# Mutating an antibody Fv against a bacterial DUF4440 protein

The target was a bacterial DUF4440 domain-containing protein, possibly a single domain of it. The site spanned one face of a helix, several strands and a loop residue. All structures and binding outcomes here were computed, with no measured affinities behind them.

Target sequence: MNKEQIENLTQHWINTLGTQSPEQVVNLYTDDAILIPTVSNEIRESKEAKLNYFETFLQKKPKANIIESTVTLNADGATHTGKYVFNLETDQGEKSVTCRFTFQFKQIENGEWKITHHHSSLNPEN

Starting Fv: VH: QVQLQQPGTELVKPGASVKLSCKASGYTSTSYVMHWVKQRPGQGLEWIGHIFSTNDNANYNEKFKRMATLTVDKSSSTAYMQLSSLTSEDSAVYYCARGNYKRRGAATYWGQGTSVTVSS VL: EIQMTQTTSSLSASLGDRVTISCRASQDVDNELNWYQQKPDGTVKLLIYYTNKLESGVPSRFSGSGSGTDYSLTISNLEQEDIATYFCQQLKDLKGTFGGGTKLEIK

In silico complex, binder last:
Amino acid sequence: MNKEQIENLTQHWINTLGTQSPEQVVNLYTDDAILIPTVSNEIRESKEAKLNYFETFLQKKPKANIIESTVTLNADGATHTGKYVFNLETDQGEKSVTCRFTFQFKQIENGEWKITHHHSSLNPEN
Amino acid sequence: QVQLQQPGTELVKPGASVKLSCKASGYTSTSYVMHWVKQRPGQGLEWIGHIFSTNDNANYNEKFKRMATLTVDKSSSTAYMQLSSLTSEDSAVYYCARGNYKRRGAATYWGQGTSVTVSS
Amino acid sequence: EIQMTQTTSSLSASLGDRVTISCRASQDVDNELNWYQQKPDGTVKLLIYYTNKLESGVPSRFSGSGSGTDYSLTISNLEQEDIATYFCQQLKDLKGTFGGGTKLEIK
């Protein structure tokens, strides 16, 4: 796996938000993957907790685009850090917000690459 | 290097719509952002909006949100902007301009512009 | 909407001069500030992105600076080919707006 292929995994996660299917999004994670989401106080450590998060988050019809990207390759995984800009639908219209992200990917036994950790946070200085 | 081809002129009647094209050549990347920019004679540049090729995500300047629609046809390497309900205030040169995340979205390549004239 | 102001609409300078063009944002733009040059024939090119990053092929006599709401483009050792209009553009959260432009003339 090269750096571009890891960036494509994150792009695939972004594109999967467009399906509006919490199940398809959560299927990109391992069941025990840790999700620390931007817009919830609860850290999501189970498949059910992640499903509950995306059932709510996808109601905002999120779209995103990467604006900053760094990939670190490891023997059994990769870490992708950077920034993405979300467009969210709210009752006051469309809102754009820049978030910082970390994705950890690992190759599982069947050869697929899945998310094992995902942290997303607001840019603190605005 | 990327080259962006735009038609030179379009004549449009008030109240009508026009669909402007921007065809890219000479590039190898499918991940880009296409900006659209308006310039009336003797005036500055106005950002209309942009569209990302990877997911068709479009964002607009609030001034243009009701009249402009951005699309991308990846198979023909062509971006489009449709402008609706045109008035004489919409007579301008319209540029397409392309960037990517390595320039933080800034527009590295510019088309020559299409001159749109709205006249009765 | 973030508004961008270039208070100097026209500027005259001599060859070899150092010229500074200012741009002010209505709110903090997180250094997401670009500079473009438009030649008299209408041709536009990127000079500076992200406040101070020089685009490939742009002469080193161009430089950018600033933070928060206040940004500047500096042209050192002004040359005839620098006759153009210069626009700032913010791209905070990828939603851009341009300043009104500063037309530079050589006297």
């Amino acid at each position: 796996m090269n750096k571009e292929q890891i960036e494509n995994l994150t792009q695939h996660w972004i594109n999967t938000l467009g399906t509006q299917s919490p199940e398809q999004v959560v299927n990109l994670y391992t069941d025990d993957a840790i999700l620390i989401p931007t817009v919830s106080n609860e850290i999501r450590e189970s498949k059910e907790a992640k499903l509950n998060y995306f059932e709510t988050f996808l109601q905002k019809k999120p779209k995103a685009n990467i604006i900053e990207s760094t990939v670190t390759l490891n023997a059994d995984g990769a870490t992708h850090t950077g920034k993405y800009v979300f467009n969210l639908e709210t009752d006051q219209g469309e809102k754009s917000v820049t978030c910082r992200f970390t994705f950890q990917f690992k190759q599982i036994e069947n050869g697929e690459w899945k998310i094992t950790h995902h942290h997303s946070s607001l840019n603190p200085e605005n | 290097q990327v080259q962006l081809q735009q038609p030179g002129t379009e004549l449009v009647k008030p109240g009508a719509s026009v669909k402007l094209s921007c065809k890219a050549s000479g590039y190898t990347s499918t991940s880009y952002v296409m900006h659209w920019v308006k310039q009336r004679p003797g005036q500055g540049l106005e950002w209309i909006g942009h569209i990302f090729s990877t997911n068709d995500n479009a964002n607009y300047n609030e001034k243009f949100k009701r009249m402009a629609t951005l699309t991308v046809d990846k198979s023909s390497s062509t971006a489009y902007m449709q402008l609706s309900s045109l008035t004489s205030e919409d007579s301008a040169v319209y540029y397409c301009a392309r960037g990517n995340y390595k320039r933080r979205g800034a527009a590295t390549y510019w088309g020559q512009g299409t001159s749109v004239t709205v006249s009765s | 909407e973030i508004q961008m102001t270039q208070t100097t609409s026209s500027l005259s300078a001599s060859l070899g001069d150092r010229v500074t063009i200012s741009c002010r944002a209505s709110q903090d733009v997180d250094n997401e500030l670009n500079w473009y040059q438009q030649k008299p024939d209408g041709t536009v090119k990127l000079l500076i992105y992200y406040t101070n990053k020089l685009e490939s092929g742009v002469p080193s006599r161009f430089s950018g600076s600033g933070s928060g709401t206040d940004y500047s483009l500096t042209i050192s050792n002004l040359e005839q080919e620098d006759i153009a209009t210069y626009f700032c553009q913010q791209l905070k959260d990828l939603k851009g707006t341009f300043g009104g432009g500063t037309k530079l003339e050589i006297k």

Numbering is sequential along each chain, and antibody residues are marked VH or VL. Each candidate was compared with the baseline, the best design up to that point.

## 1. VH N57E + VH Y101W

VH N57E + VH Y101W was predicted to destabilize the complex severely. In CDR-H2, VH N57 had rested against target K63 and hydrogen-bonded to N65 and N87. In CDR-H3, VH Y101 had hydrogen-bonded to target E7 while touching I67 and S69. Glutamate cannot donate hydrogen bonds as asparagine does, and tryptophan lacks tyrosine's hydroxyl, but no reliable pose emerged to show which mattered.

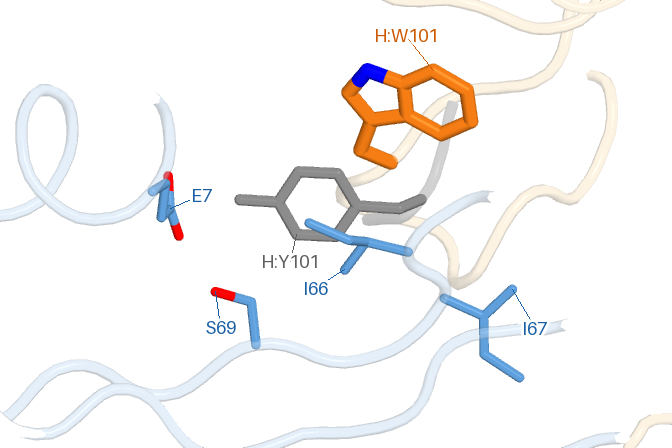
VH Y101W overlaid on the baseline pose near target E7, I66, I67 and S69, with the old side chain gray, the new one orange and target residues blue. In every panel, a dashed line is a polar contact in that particular model; the description keeps to bonds found in a majority of the models.

## 2. VH R104K + VL D28P

A large destabilization was also predicted for VH R104K + VL D28P. VH R104 in CDR-H3 had formed a salt bridge with target E68, close to the like-charged K83, and VL D28 in CDR-L1 had touched target N126. Lysine keeps the charge with less reach, while proline constrains the backbone. Either could have interfered, as the Fv could not be placed with confidence.

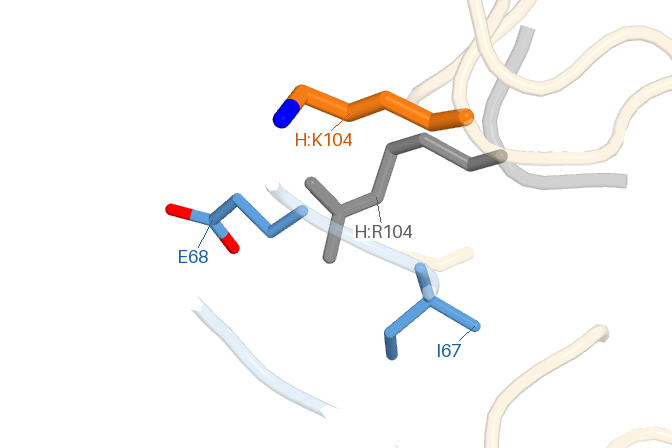
VH R104K overlaid on the baseline pose beside target I67 and E68.

## 3. VH N55Y + VL L94R

VH N55Y + VL L94R strongly destabilized the predicted complex, leaving its geometry uncertain. VH N55 in CDR-H2 had hydrogen-bonded to target N65 and the A64 backbone, bonds a bulky ring might not reproduce. VL L94 in CDR-L3 had covered target I67 and V85, a hydrophobic patch that would probably accommodate a charge poorly.

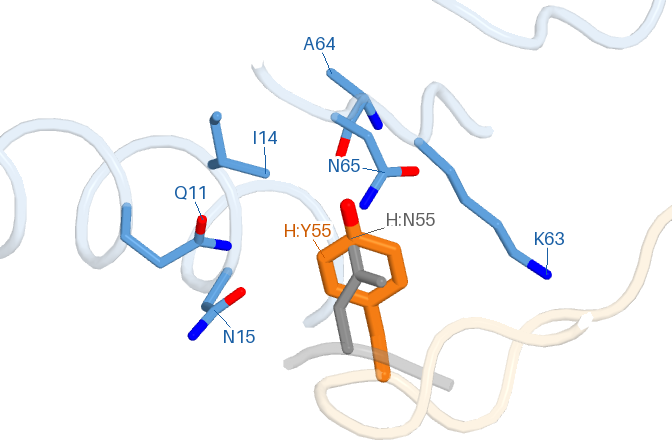
VH N55Y overlaid on the baseline pose among target Q11, I14, N15, K63, A64 and N65.

## 4. VH T54F + VH Y101W

With VH T54F + VH Y101W, the complex was predicted to be far less stable. The small VH T54 in CDR-H2 had fitted against Q11 on the target helix. Both mutations added bulk near that helix, so crowding was plausible, though there was no dependable pose to confirm it.

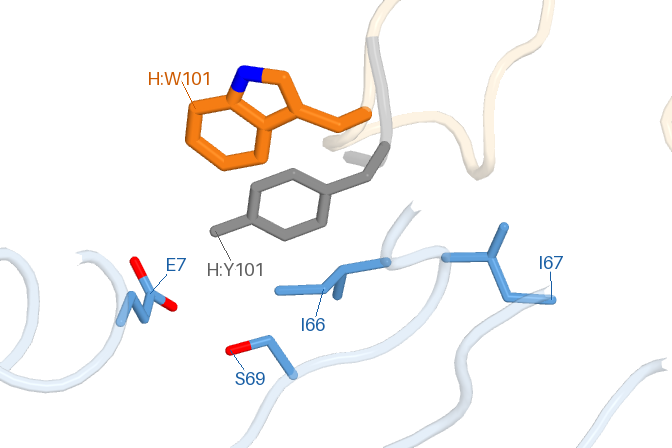
VH Y101W overlaid on the baseline pose near target E7, I66, I67 and S69.

## 5. VH S31R + VL D28R

VH S31R + VL D28R was predicted to stabilize the complex and became the baseline. VH S31 in CDR-H1 had made no lasting contact, whereas arginine reached target E7 and hydrogen-bonded to N8. A long, positive side chain plausibly suited this acidic stretch of helix. VL R28 only grazed target N126, but its share of the gain could not be separated.

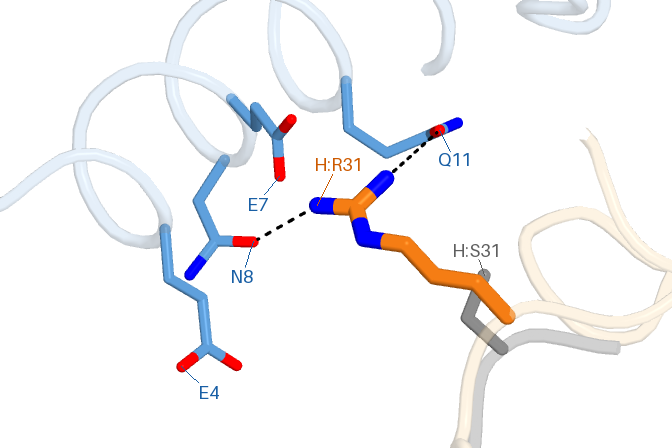
VH S31R beside target E4, E7, N8 and Q11.

## 6. VL D93H + VL K95R

Predicted stability was essentially unchanged by VL D93H + VL K95R, so the baseline stayed. In CDR-L3, histidine kept aspartate's contact with target S96 and its hydrogen bonding to T98, and also touched V97. VL R95 lost lysine's hydrogen bond to target S96. The effects may have cancelled, or both may have been small.

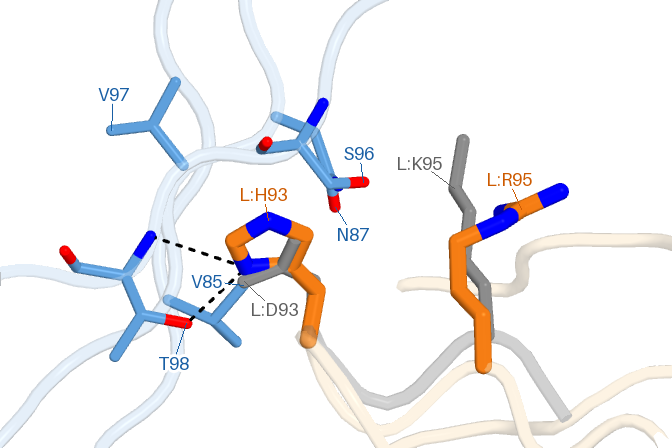
VL D93H and VL K95R near target V85, N87, S96, V97 and T98.

## 7. VH R31L + VH N59P

VH R31L + VH N59P was predicted to destabilize the complex sharply, and no trustworthy pose was found. Leucine could not supply the hydrogen bond from VH R31 to target N8. Proline removed the amide linking VH N59 to target N87 and may also have distorted CDR-H2.

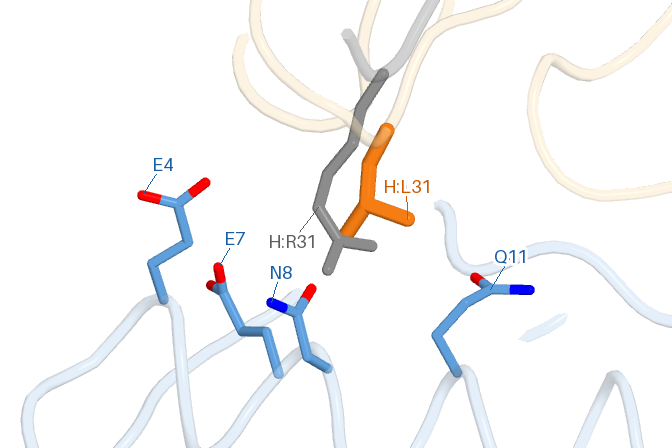
VH R31L beside target E4, E7, N8 and Q11.

## 8. VH Y101F + VL D30M

VH Y101F + VL D30M left predicted stability about the same and was not kept. VH F101 still touched target I67 but lost S69 and the hydrogen bond to E7. In CDR-L1, VL M30 lay against target E125 and N126, which aspartate had only brushed. VH R31 also traded its bond to target N8 for one to the I66 backbone. Either the tyrosine hydroxyl was dispensable or the new contacts offset its loss.

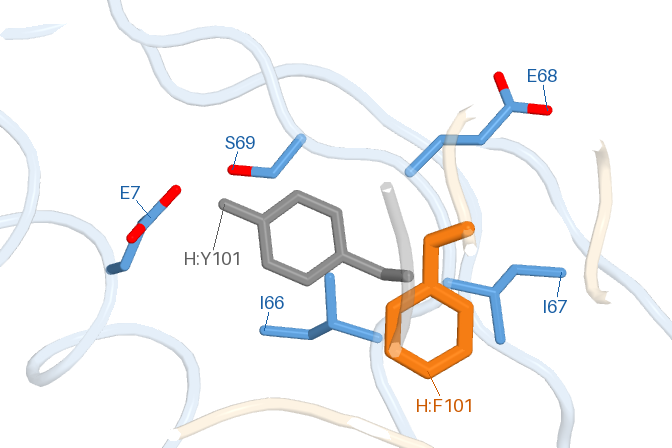
VH Y101F near target E7, I66, I67, E68 and S69.

## 9. VH N57G + VL D30A

VH N57G + VL D30A was predicted to stabilize the complex greatly and became the baseline. Glycine gave up the hydrogen bonds from VH N57 to target N65 and N87. Nearby, VH H50 replaced VH N59 as the partner of target N87, VH F52 reached K63, and the salt bridge from framework VH K65 to target E94 disappeared. VL A30 settled against target N126.

These contacts did not readily explain so large a gain. Removing a negative charge near target E125 may have helped, although VL D30M had done so too, without net benefit in its pairing.

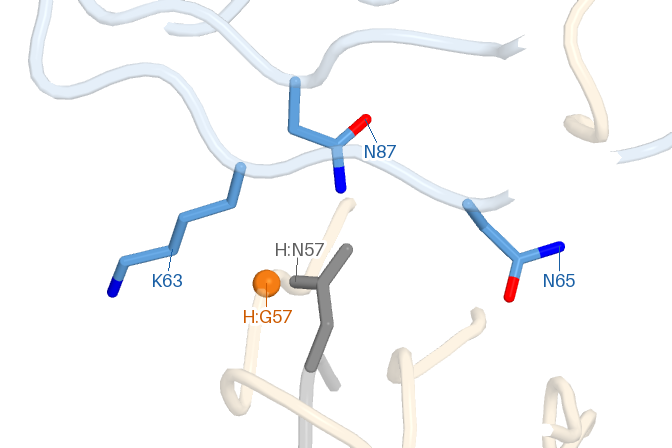
VH N57G near target K63, N65 and N87.

## 10. VH Y32T + VH H50L

For VH Y32T + VH H50L, the prediction was a large destabilization. VH Y32 in CDR-H1 had skimmed target N65, and VH H50 in CDR-H2 had hydrogen-bonded to target N87. Neither replacement held a contact. VH N59 regained target N87, but VH R31 and VH T54 both lost Q11, suggesting that the original rings helped position the loops.

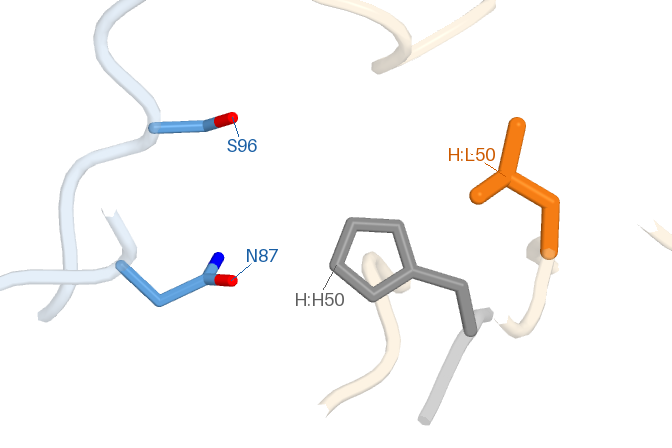
VH H50L near target N87 and S96.

## 11. VH G57N + VH G105N

VH G57N + VH G105N was predicted to stabilize the complex, giving a new baseline. The restored VH N57 again touched target K63 and hydrogen-bonded to N65, while VH N55 and VH N59 recovered their bonds to target N65 and N87. VH T54 gained a backbone hydrogen bond to target N15. In CDR-H3, where glycine had made no stable contact, VH N105 hydrogen-bonded to the target I66 backbone.

An amide is well suited to exposed strand backbone, which may explain part of the gain. The reversion also showed that VH G57 was not required for a favorable prediction.

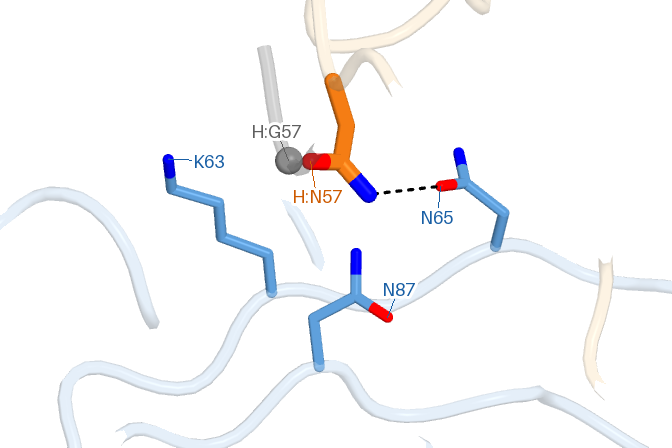
VH G57N near target K63, N65 and N87.

## 12. VH Y101F + VL L94Y

VH Y101F + VL L94Y markedly destabilized the modelled complex. VH F101 lost target E7 but kept I66, I67 and S69. VL Y94 stayed on target V85 and hydrogen-bonded to the N65 backbone, but left I67, and VH N105 lost its bond to target I66. Since VH Y101F had appeared in a neutral candidate, VL L94Y was the likelier cause, although the baseline had since changed.

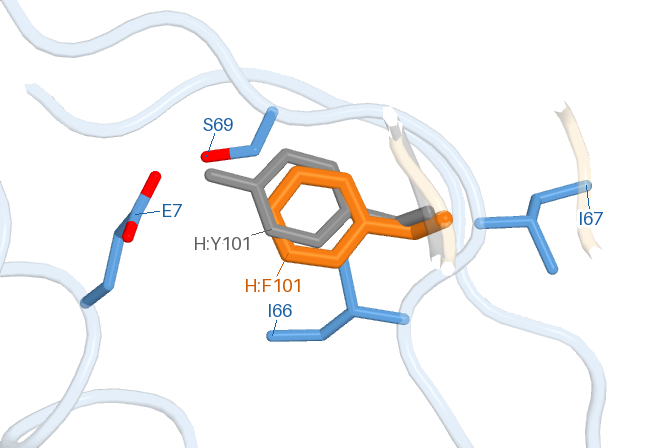
VH Y101F near target E7, I66, I67 and S69.

## 13. VH R31Y + VH N55T

Stability was predicted to fall steeply with VH R31Y + VH N55T. VH R31 had by now formed a salt bridge with target E7 alongside its hydrogen bond to N8, whereas tyrosine merely leaned on N8 and Q11. The shorter VH T55 lost the hydrogen bonds to target A64 and N65. Loose contact apparently could not replace well-directed polar bonds.

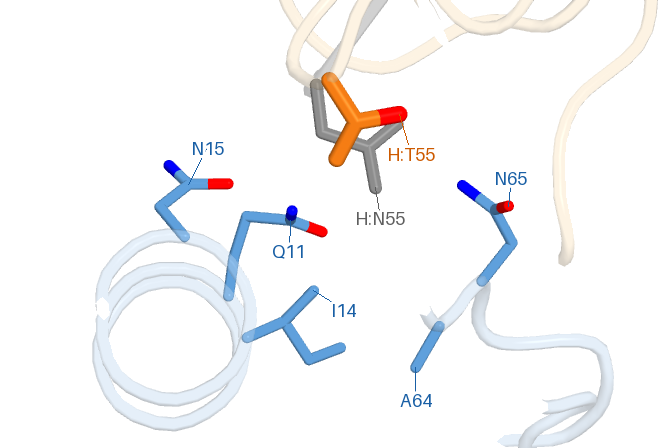
VH N55T among target Q11, I14, N15, A64 and N65.

## 14. VH F52S + VH Y101W

VH F52S + VH Y101W was predicted to destabilize the complex substantially. In CDR-H2, the VH F52 ring had covered target N65. Serine scarcely reached it, and VH N55 lost its hydrogen bond there too. VH W101 touched the same target residues as tyrosine but made no hydrogen bond to E7. Tryptophan had now appeared with several partners, always unfavorably, though never alone.

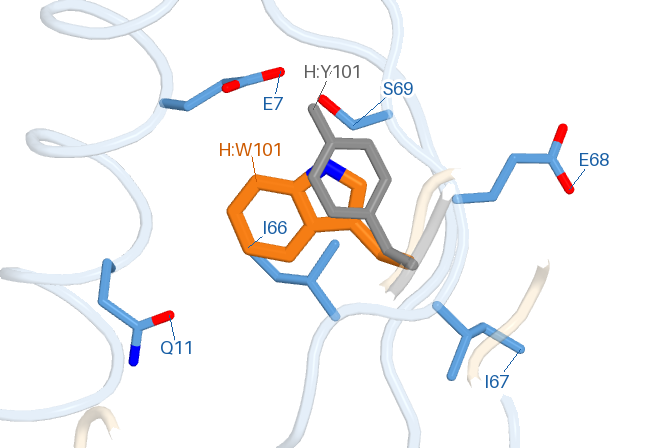
VH Y101W near target E7, Q11, I66, I67, E68 and S69.

## 15. VH R31F + VH F52L

The complex was predicted to be much less stable with VH R31F + VH F52L, and its pose was unresolved. Phenylalanine could offer neither arginine's charge to target E7 nor its hydrogen bond to N8. Leucine probably covered target N65 less well than a flat ring.

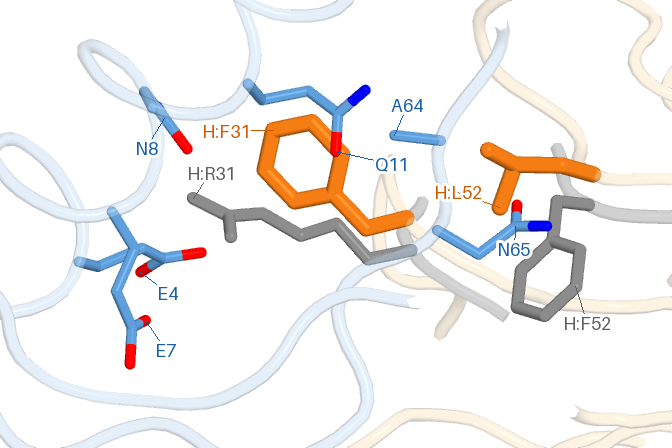
VH R31F and VH F52L near target E4, E7, N8, Q11, A64 and N65.

## 16. VL R28Q + VL D93Y

VL R28Q + VL D93Y was predicted to destabilize the complex heavily. In this baseline, VL R28 lay against target N126 and hydrogen-bonded to its backbone, and VL D93 hydrogen-bonded to target T98. Glutamine may have been too short, or tyrosine too large where histidine had fitted. Without a credible pose, the cause remained open.

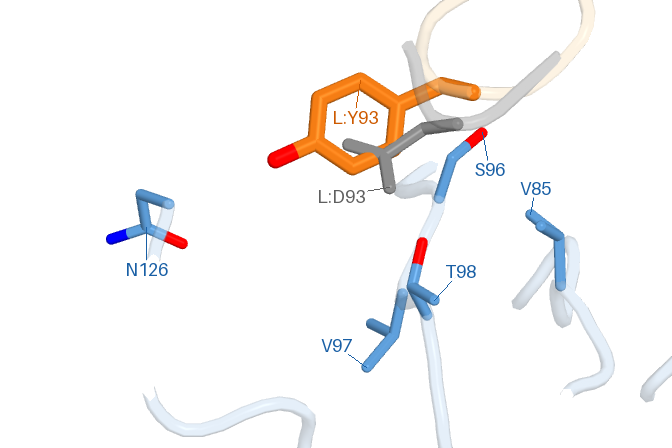
VL D93Y near target V85, S96, V97, T98 and N126.

## The final design

Candidate 11 was the best overall, with a confidently modelled interface and far greater predicted stability than the start. It carried VH S31R + VH G105N + VL D28R + VL D30A.

Final Fv: VH: QVQLQQPGTELVKPGASVKLSCKASGYTSTRYVMHWVKQRPGQGLEWIGHIFSTNDNANYNEKFKRMATLTVDKSSSTAYMQLSSLTSEDSAVYYCARGNYKRRNAATYWGQGTSVTVSS VL: EIQMTQTTSSLSASLGDRVTISCRASQRVANELNWYQQKPDGTVKLLIYYTNKLESGVPSRFSGSGSGTDYSLTISNLEQEDIATYFCQQLKDLKGTFGGGTKLEIK

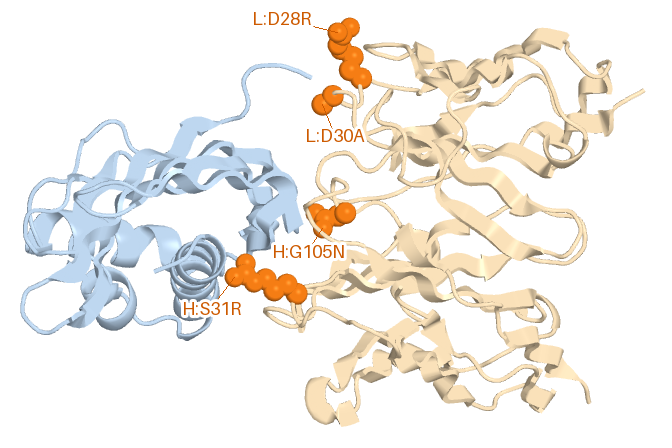
The final complex, with the target pale blue, the Fv pale orange and side chains that differ from the start as orange spheres.

## What this target wants

Mutations always came in pairs, so single-position preferences are inferences. At the helix, the predictions favored a long, positive side chain at VH 31 for target E7 and N8, a small one at VH 54 beside Q11, and tyrosine at VH 101 between E7 and I67.

Along the strands, they favored asparagines at VH 55, 57, 59 and 105 for hydrogen bonding to target A64, N65, I66 and N87, with an aromatic VH F52 over N65. The best model also placed VL L94 on target I67 and V85, VL D93 at T98, and the positive VH R104 and VL K95 opposite E68 and E94. Near target N126, it used VL R28 and a small, uncharged VL A30.

The predictions argued against tryptophan at VH 101, hydrophobic or aromatic replacements for VH R31, shrinking VH F52, replacing VH N55, adding charge or bulk at VL 94, and prolines at VH 59 or VL 28.